A lysine on one of the target's helices sits where oily and charged contacts meet: in the starting design, it lies against a binder leucine while pairing with binder glutamates. The target is an archaeal DUF2267 domain-containing protein, and the binder is a nanobody. All structures and binding effects here come from computation, not measurement.

Target: MVSYTEKQVAMVSAVSEVLRLRKTMGAMTPEEMMRDLTKFLRYTDKEELKVLMVAAASKALSLITKTPGLRDKEVMGMIVQEMPDMISDVEANLR

Starting binder: DVQLQASGGGSVQAGGSLRLSCVASQNISRFYMLGWYRQVPGSQRERVALILFDEIEYAGSVEGRFTISRDNAKNSIYLQMNNLKPEDSAVYYCRALGASSYWGQGTQVTVSS

The two are predicted to dock like this:
Amino acid sequence: MVSYTEKQVAMVSAVSEVLRLRKTMGAMTPEEMMRDLTKFLRYTDKEELKVLMVAAASKALSLITKTPGLRDKEVMGMIVQEMPDMISDVEANLR
Amino acid sequence: DVQLQASGGGSVQAGGSLRLSCVASQNISRFYMLGWYRQVPGSQRERVALILFDEIEYAGSVEGRFTISRDNAKNSIYLQMNNLKPEDSAVYYCRALGASSYWGQGTQVTVSS
């Protein structure tokens, strides 16, 4: 039902939100960040997309924590390159 | 790398309660999705309850009867199941999603009429 393109758009949107929040992180508590990300999940009412958005956001957060110097384009490029595997991993065992 | 151990299943009469536990081998604060799924033989696993960042979502069939919670200090996720019905019988699996997805081994819940 949900197309691959819809999955891609949702995941990119979630990563973009993480990158936007990184620019304000010095002024934001972890609780404020989680609240912002939680509100962003309401972009869709499709639970399948929400799970993928969390996966993409989680990967982006991991990358910027491990390598703080990565630019936005570098983070996004790495996520896009890994996206098919991320979707497969998230959807495994739901057949 | 991360191991999840589910427990607390068993047999119970309809109307009864059970509490499922899932203990992680690593700090669960790094996982931005935590949840419970269930599976009846011959069917796909289905969502029961999820914590997505700070949002909690339930399947409609369990809302009002089941409560998901977490305890970061104990690296544990719980599912309190009240007013159990025969259709709740299934293997229940916990799941943690961060950069990768991890599943517990499952715990059987059987609800008798």

Numbering is sequential along each chain, not an antibody scheme, and CDR1 to CDR3 are the binding loops. Swapped residues are always the binder's, and their partners are the target's. Each design is built from, and compared with, the baseline, meaning the best so far.

## Design 1

Tyr32 (CDR1) touches target Met34, Ser58 and Leu61. Phe53 (CDR2) spans Met34, Leu37, Thr38, Leu41 and Val54, while Ser100 (CDR3) grazes Asp89. How would you describe the predicted impact of Y32W/F53V/S100R on binding?

Result: Positive, and this becomes the baseline. Trp32 additionally reaches Pro30 and Glu31, Val53 keeps only Met34 and Thr38, and Arg100 still just grazes Asp89. The broader indole ring may drive the gain, though no swap is tested alone.

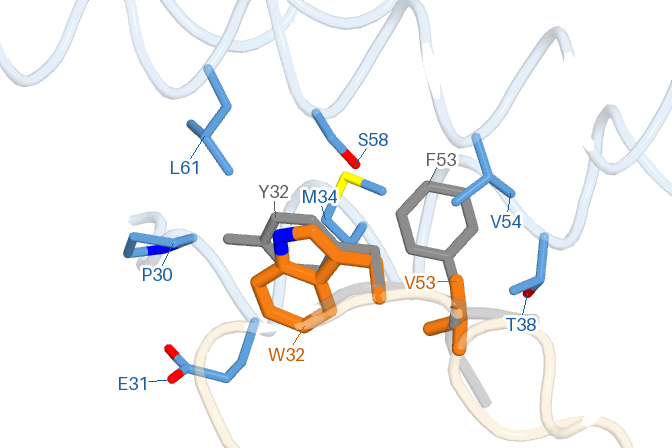
Y32W/F53V near target Pro30, Met34 and Thr38, with old side chains gray, new ones orange and target residues blue. In every panel, a dashed line is a polar contact in that particular model; the description keeps to bonds found in a majority of the models.

## Design 2

Met33 (CDR1) brushes target Val51 and Val54. In CDR3, Gly98 skims Ala55 and Ser58, and Ala99 skims Ser58, Lys59 and Ser62. What's the predicted binding outcome of M33L/G98N/A99V?

Result: An improvement, so these swaps carry forward. Leu33 settles against Val51, Val99 meets Lys59, and a backbone hydrogen bond links Asn98 to Ser58. Firming up loose contacts probably helps.

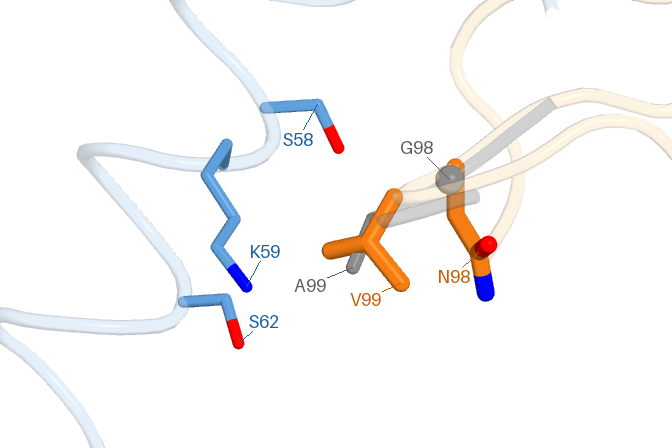
A99V/G98N beside target Ser58, Lys59 and Ser62.

## Design 3

Trp32 covers the target patch around Met34, Leu33 touches Val51, and binder Arg95 (CDR3) hydrogen-bonds to Val90's backbone. Could W32T/L33F/R95L weaken the interaction?

Result: Yes, it is predicted to weaken it greatly, and no reliable pose emerges. Threonine cannot match the indole's reach, and leucine's side chain cannot donate arginine's hydrogen bond; either could matter.

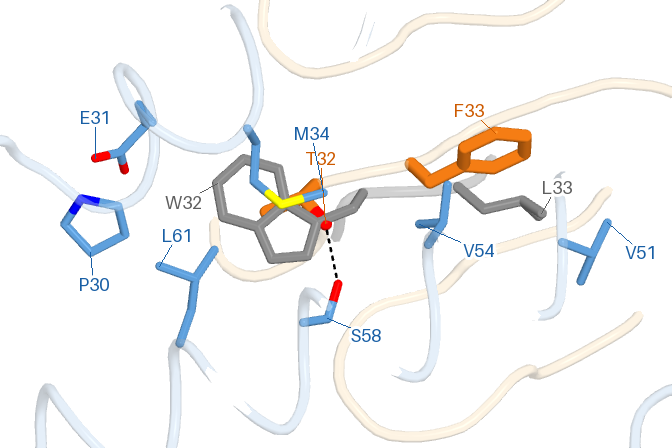
W32T/L33F near target Met34, Val51 and Val54.

## Design 4

Trp32 reaches target Pro30 and Glu31, Glu55 (CDR2) touches Thr38 and pairs with Arg42, and Arg100 grazes Asp89. How would you describe the predicted impact of W32Y/E55D/R100S?

Result: Negative. Tyr32 holds only Met34 and Ser58, while the shorter Asp55 keeps the salt bridge but leaves Thr38. Ser100 remains marginal. Reduced coverage is a plausible cause.

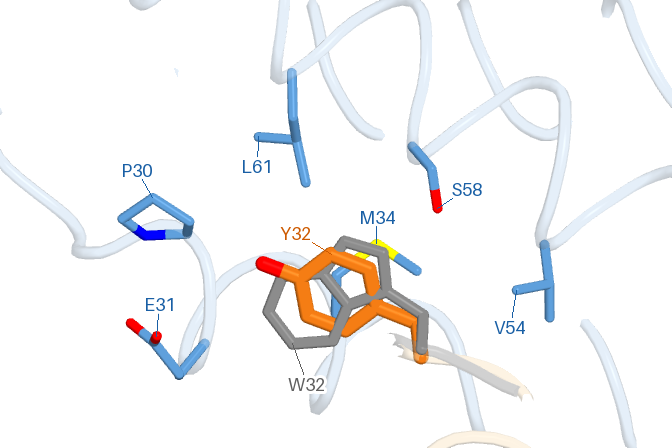
W32Y among target Pro30, Glu31, Met34 and Ser58.

## Design 5

Leu52 (CDR2) rests against target Lys50 and Val51. Asn98 bonds to Ser58, and Ser101 (CDR3) bonds to Asp89 through both backbone and side chain. What's the predicted binding outcome of L52F/N98D/S101A?

Result: A reduction. Phe52 trades Val51 for Val54, Asp98 keeps the backbone bond, and Ala101 loses the side-chain bond. Binder Arg45, in the framework, also loses backbone bonds to the target's tail, which may contribute.

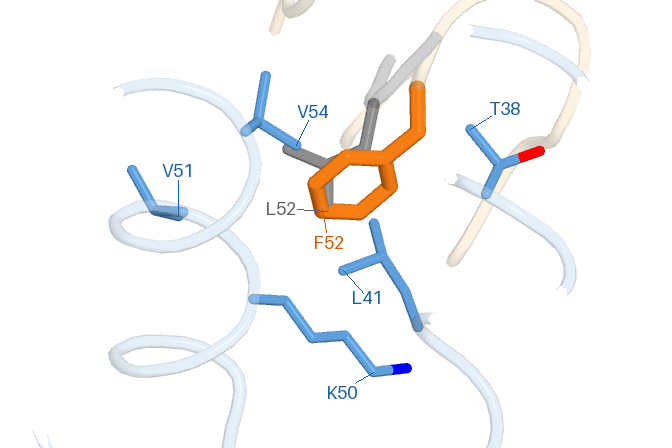
L52F near target Lys50, Val51 and Val54.

## Design 6

Trp32 and Val53 share target Met34, and Leu97 (CDR3) touches Ala55. Could W32Y/V53F/L97V weaken the interaction?

Result: Yes, the predicted loss is large. Phe53 regains Leu37, Leu41 and Val54, and Val97 keeps Ala55, but Tyr32 misses Pro30 and Glu31. Binder Arg45 again loses its backbone bonds. Extra contact from Phe53 apparently cannot compensate.

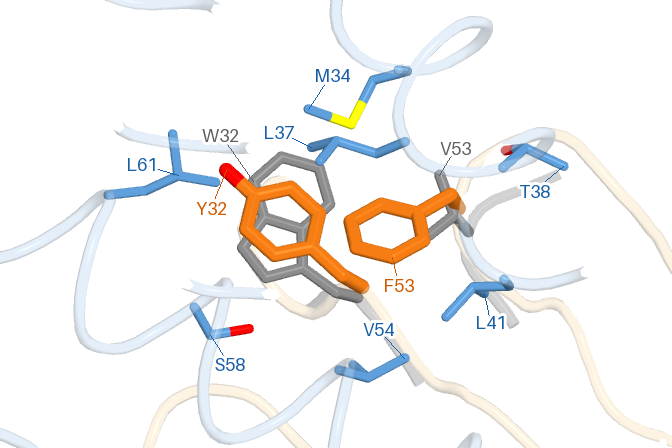
W32Y/V53F around target Met34, Leu37, Thr38 and Leu41.

## Design 7

Trp32 stretches from target Pro30 to Leu61, Asn98 bonds to Ser58, and Val99 touches Lys59. How would you describe the predicted impact of W32Y/N98G/V99A?

Result: Negative. Tyr32 retains only Met34 and Gly98 loses the bond, although Ala99 still meets Lys59. Tyr32 recurs in weaker designs, suggesting that this patch prefers the larger ring.

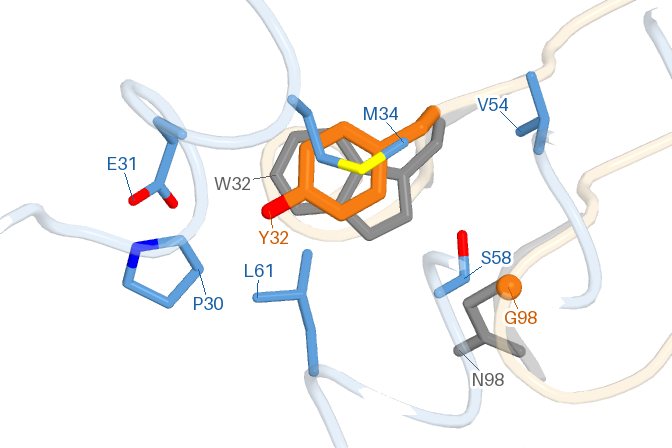
W32Y/N98G near target Met34, Ser58 and Leu61.

## Design 8

Trp32 lies over target Met34, Leu33 touches Val51, and Arg100 skims Asp89. What's the predicted binding outcome of W32V/L33Y/R100Y?

Result: A steep reduction, with no dependable placement. Valine probably leaves the broad patch uncovered, and a ring at 33 may crowd Val51.

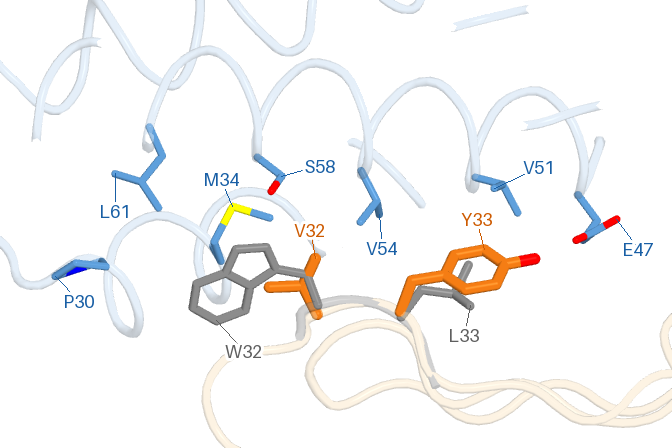
W32V/L33Y overlaid on the baseline pose, near target Met34 and Val51.

## Design 9

Leu50 (CDR2) touches target Glu47, Leu52 touches Lys50 and Val51, and Leu97 touches Ala55. Could L50F/L52I/L97V weaken the interaction?

Result: Unlikely; it is predicted to strengthen it greatly, making this the baseline. Phe50 spans Glu47 and Val51, Ile52 meets Leu41 and Lys50, and Val97 moves to Val51. Binder Leu33 also gains Val54. Nonpolar side chains seem to fit more snugly around Val51. L97V also appeared in design 6, so the combination probably matters.

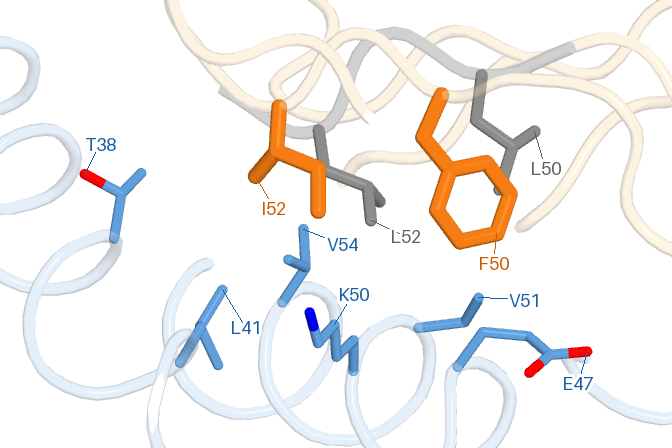
L52I/L50F near target Leu41, Glu47, Lys50 and Val51.

## Design 10

Val97 touches target Val51. Val99 now lies against Ser58 and Lys59, with a backbone bond to Ser58, and Ser101 has one to Asp89. How would you describe the predicted impact of V97I/V99H/S101M?

Result: Negative. Ile97 shifts to Ala55, His99 meets Lys59 and Ser62, and Met101 spreads over Ala55, Met86, Asp89 and Val90. The backbone bonds disappear, so the added bulk may displace CDR3.

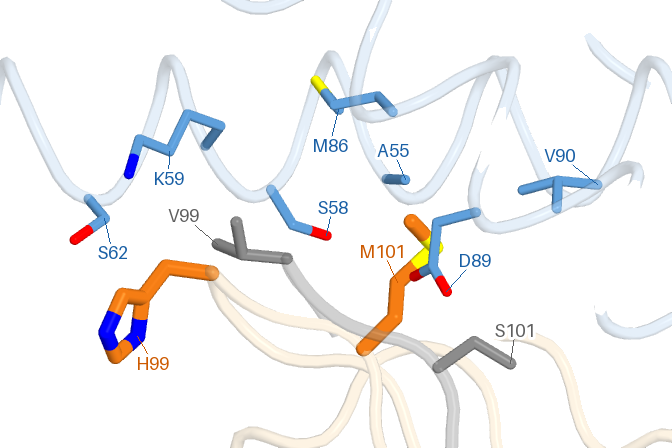
V99H/S101M near target Lys59, Ser62, Met86 and Asp89.

## Design 11

Trp32 covers target Pro30, Glu31, Met34 and Ser58, Val97 touches Val51, and Ser101 bonds to Asp89. What's the predicted binding outcome of W32T/V97I/S101Y?

Result: A sharp reduction, leaving the pose uncertain. Losing the indole while enlarging CDR3 may spoil the fit in both loops.

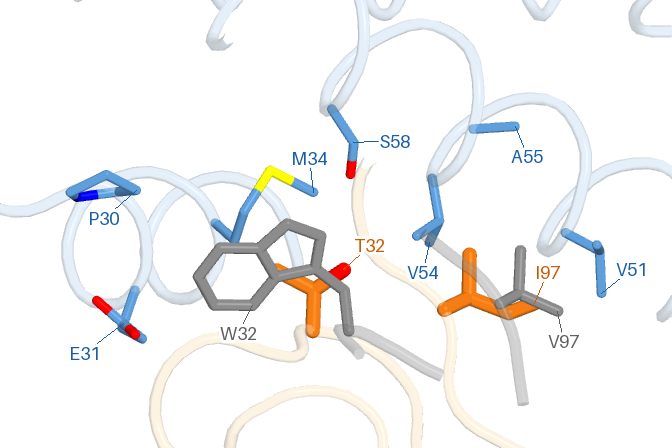
W32T/V97I near target Met34, Val51 and Ala55.

## Design 12

Val53 touches target Met34, Arg35 and Thr38. Glu57 (CDR2) forms a salt bridge with Lys50, and Asn98 now only brushes Val54, Ala55 and Ser58. Could V53S/E57Y/N98Q weaken the interaction?

Result: Yes, severely by prediction, and no convincing complex forms. Serine offers less nonpolar surface and tyrosine lacks the charge for Lys50, both plausible costs.

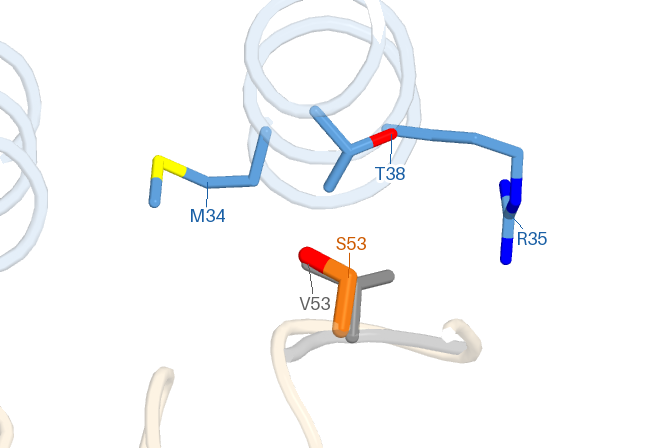
V53S overlaid on the baseline pose, beside target Met34, Arg35 and Thr38.

## Design 13

Leu33 contacts target Val51 and Val54, Val97 shares Val51, and Arg100 grazes Asp89. How would you describe the predicted impact of L33G/V97L/R100Y?

Result: Strongly negative, with no trustworthy pose. Glycine may leave a gap over the valines, though the other swaps could share the blame.

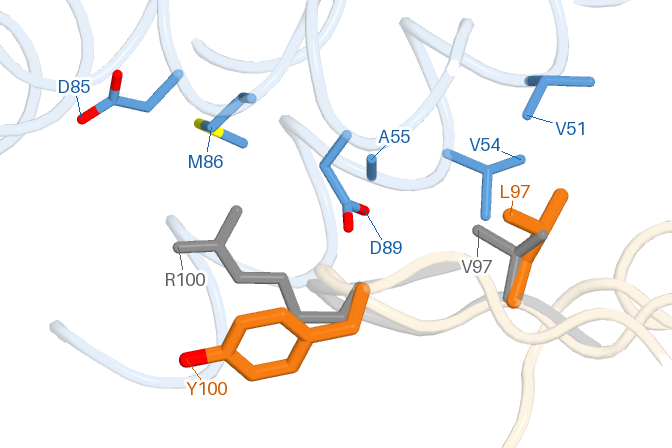
R100Y/V97L overlaid on the baseline pose, near target Val51 and Asp89.

## Design 14

Asp54 (CDR2) pairs with target Arg35, Glu57 pairs with Lys50, and binder Arg95 bonds to Val90's backbone. What's the predicted binding outcome of D54L/E57Q/R95K?

Result: A large reduction, and the binder cannot be placed reliably. Neutral side chains cannot form those salt bridges, and lysine may not reproduce arginine's bonding geometry.

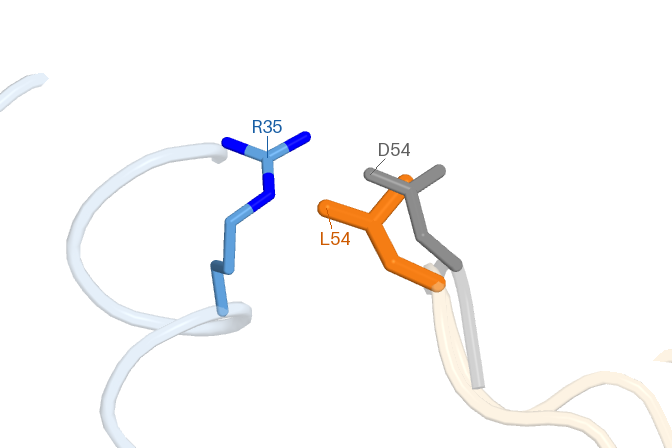
D54L overlaid on the baseline pose, beside target Arg35.

## Design 15

Phe50 touches target Glu47 and Val51, Ile52 touches Leu41 and Lys50, and binder Arg95 bonds to Val90. Could F50W/I52L/R95G weaken the interaction?

Result: Yes, a major loss is predicted, without a settled pose. Tryptophan may be too bulky here, and glycine removes the side chain that reached Val90.

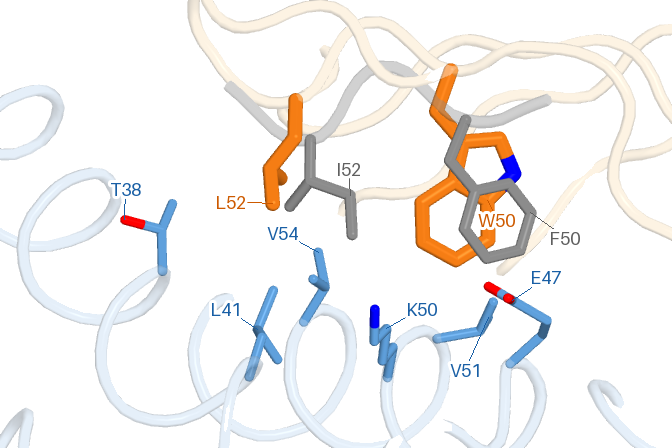
I52L/F50W near target Leu41, Glu47, Lys50 and Val51.

## Design 16

Ile52 contacts target Leu41 and Lys50, Val99 touches and bonds to Ser58, and Arg100 skims Asp89. How would you describe the predicted impact of I52L/V99A/R100G?

Result: Strongly negative. Leu52 loses Lys50, Ala99 keeps its packing but loses the backbone bond, and Gly100 stays marginal. Isoleucine and valine branch close to the backbone, which may help hold these loops in shape.

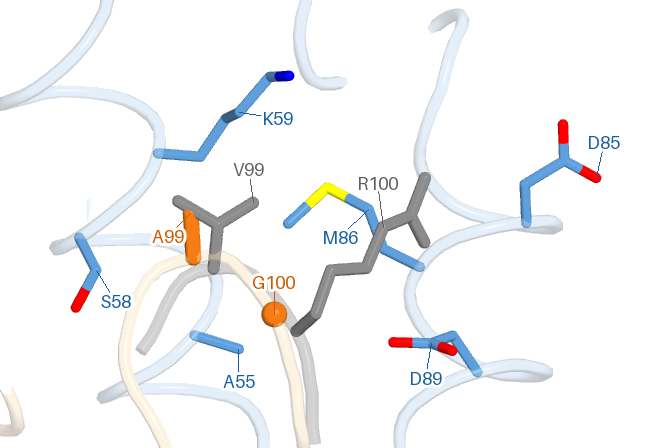
V99A/R100G near target Ser58, Lys59 and Asp89.

## Design 17

Ile52 sits against target Leu41 and Lys50, Asp54 pairs with Arg35, and Val99 touches Ser58 and Lys59. What's the predicted binding outcome of I52Y/D54Y/V99M?

Result: A marked reduction, with no credible placement. Each new side chain is larger and Tyr54 is uncharged, so crowding and a lost salt bridge are both candidates.

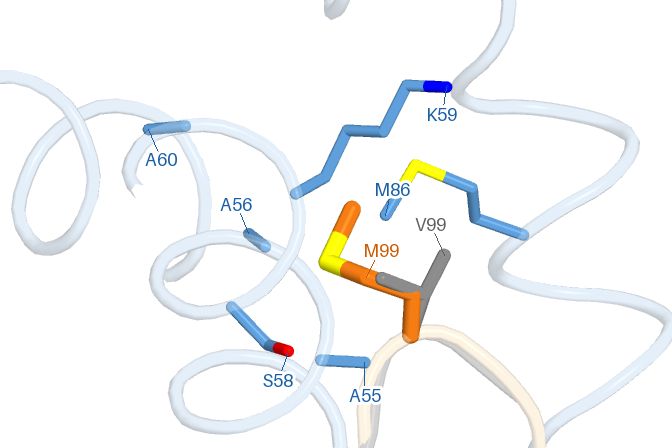
V99M overlaid on the baseline pose, near target Ala55, Ser58 and Lys59.

## Design 18

Val53 lies against target Met34, Arg35 and Thr38, while Asp54 and Glu55 pair with Arg35 and Arg42, respectively. Could V53P/D54L/E55S weaken the interaction?

Result: Yes, it is expected to weaken it drastically, and the pose is unresolved. The arginines lose their acidic partners, and proline may distort CDR2.

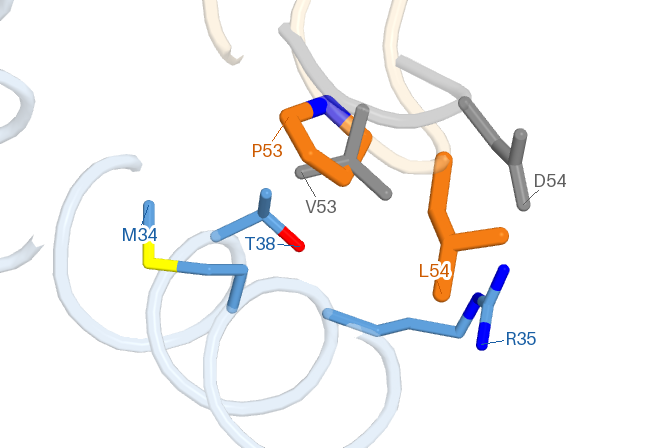
V53P/D54L overlaid on the baseline pose, beside target Met34, Arg35 and Thr38.

## Design 19

Leu33 touches target Val51 and Val54, Ile52 touches Leu41 and Lys50, and Val99 bonds to Ser58. How would you describe the predicted impact of L33M/I52L/V99A?

Result: Strongly negative. Met33 keeps both valines, but Leu52 and Ala99 repeat the losses of design 16, this time with Arg100 intact. That points to I52L, V99A or both, although Leu52 did reach Lys50 in earlier baselines.

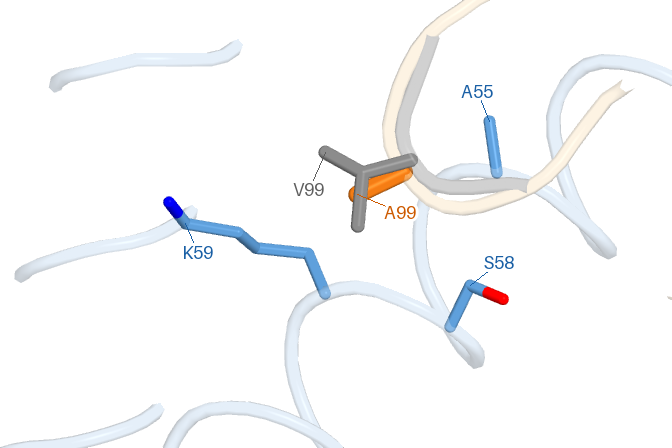
V99A beside target Ala55, Ser58 and Lys59.

## What the predictions favor

Design 9 is the overall best, with a confidently modelled interface and far better predicted binding than the start. It carries Y32W/M33L/L50F/L52I/F53V/L97V/G98N/A99V/S100R.

Final binder: DVQLQASGGGSVQAGGSLRLSCVASQNISRFWLLGWYRQVPGSQRERVAFIIVDEIEYAGSVEGRFTISRDNAKNSIYLQMNNLKPEDSAVYYCRAVNVRSYWGQGTQVTVSS

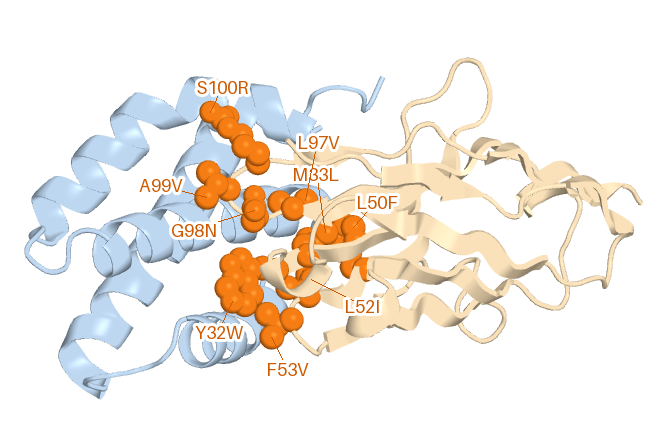
The final complex, with the target pale blue, the binder pale orange and side chains changed from the start as orange spheres.

Because swaps come in groups, single-position preferences are inferences. The predictions favor a broad tryptophan at binder position 32, covering target Pro30, Glu31, Met34 and Ser58. Around target Val51 they favor closely fitted nonpolar side chains: Leu33, Phe50 and Val97. Compact, branched Ile52, Val53 and Val99 suit target Lys50, Met34 and Ser58, respectively.

They also favor keeping binder Asp54, Glu55 and Glu57 acidic, opposite target Arg35, Arg42 and Lys50. Binder Arg95 and a small Ser101 supply hydrogen bonds to target Val90 and Asp89, while framework Tyr37, Gln44, Arg45 and Trp103 hold the tail around target Leu94. Contacts say little about why binder Arg100 might matter.

Avoid shrinking Trp32, neutralizing the CDR2 acids, replacing binder Arg95, or adding bulk at binder positions 52, 99 and 101. On this target, the predictions favor fit and matched charge over simply touching more surface.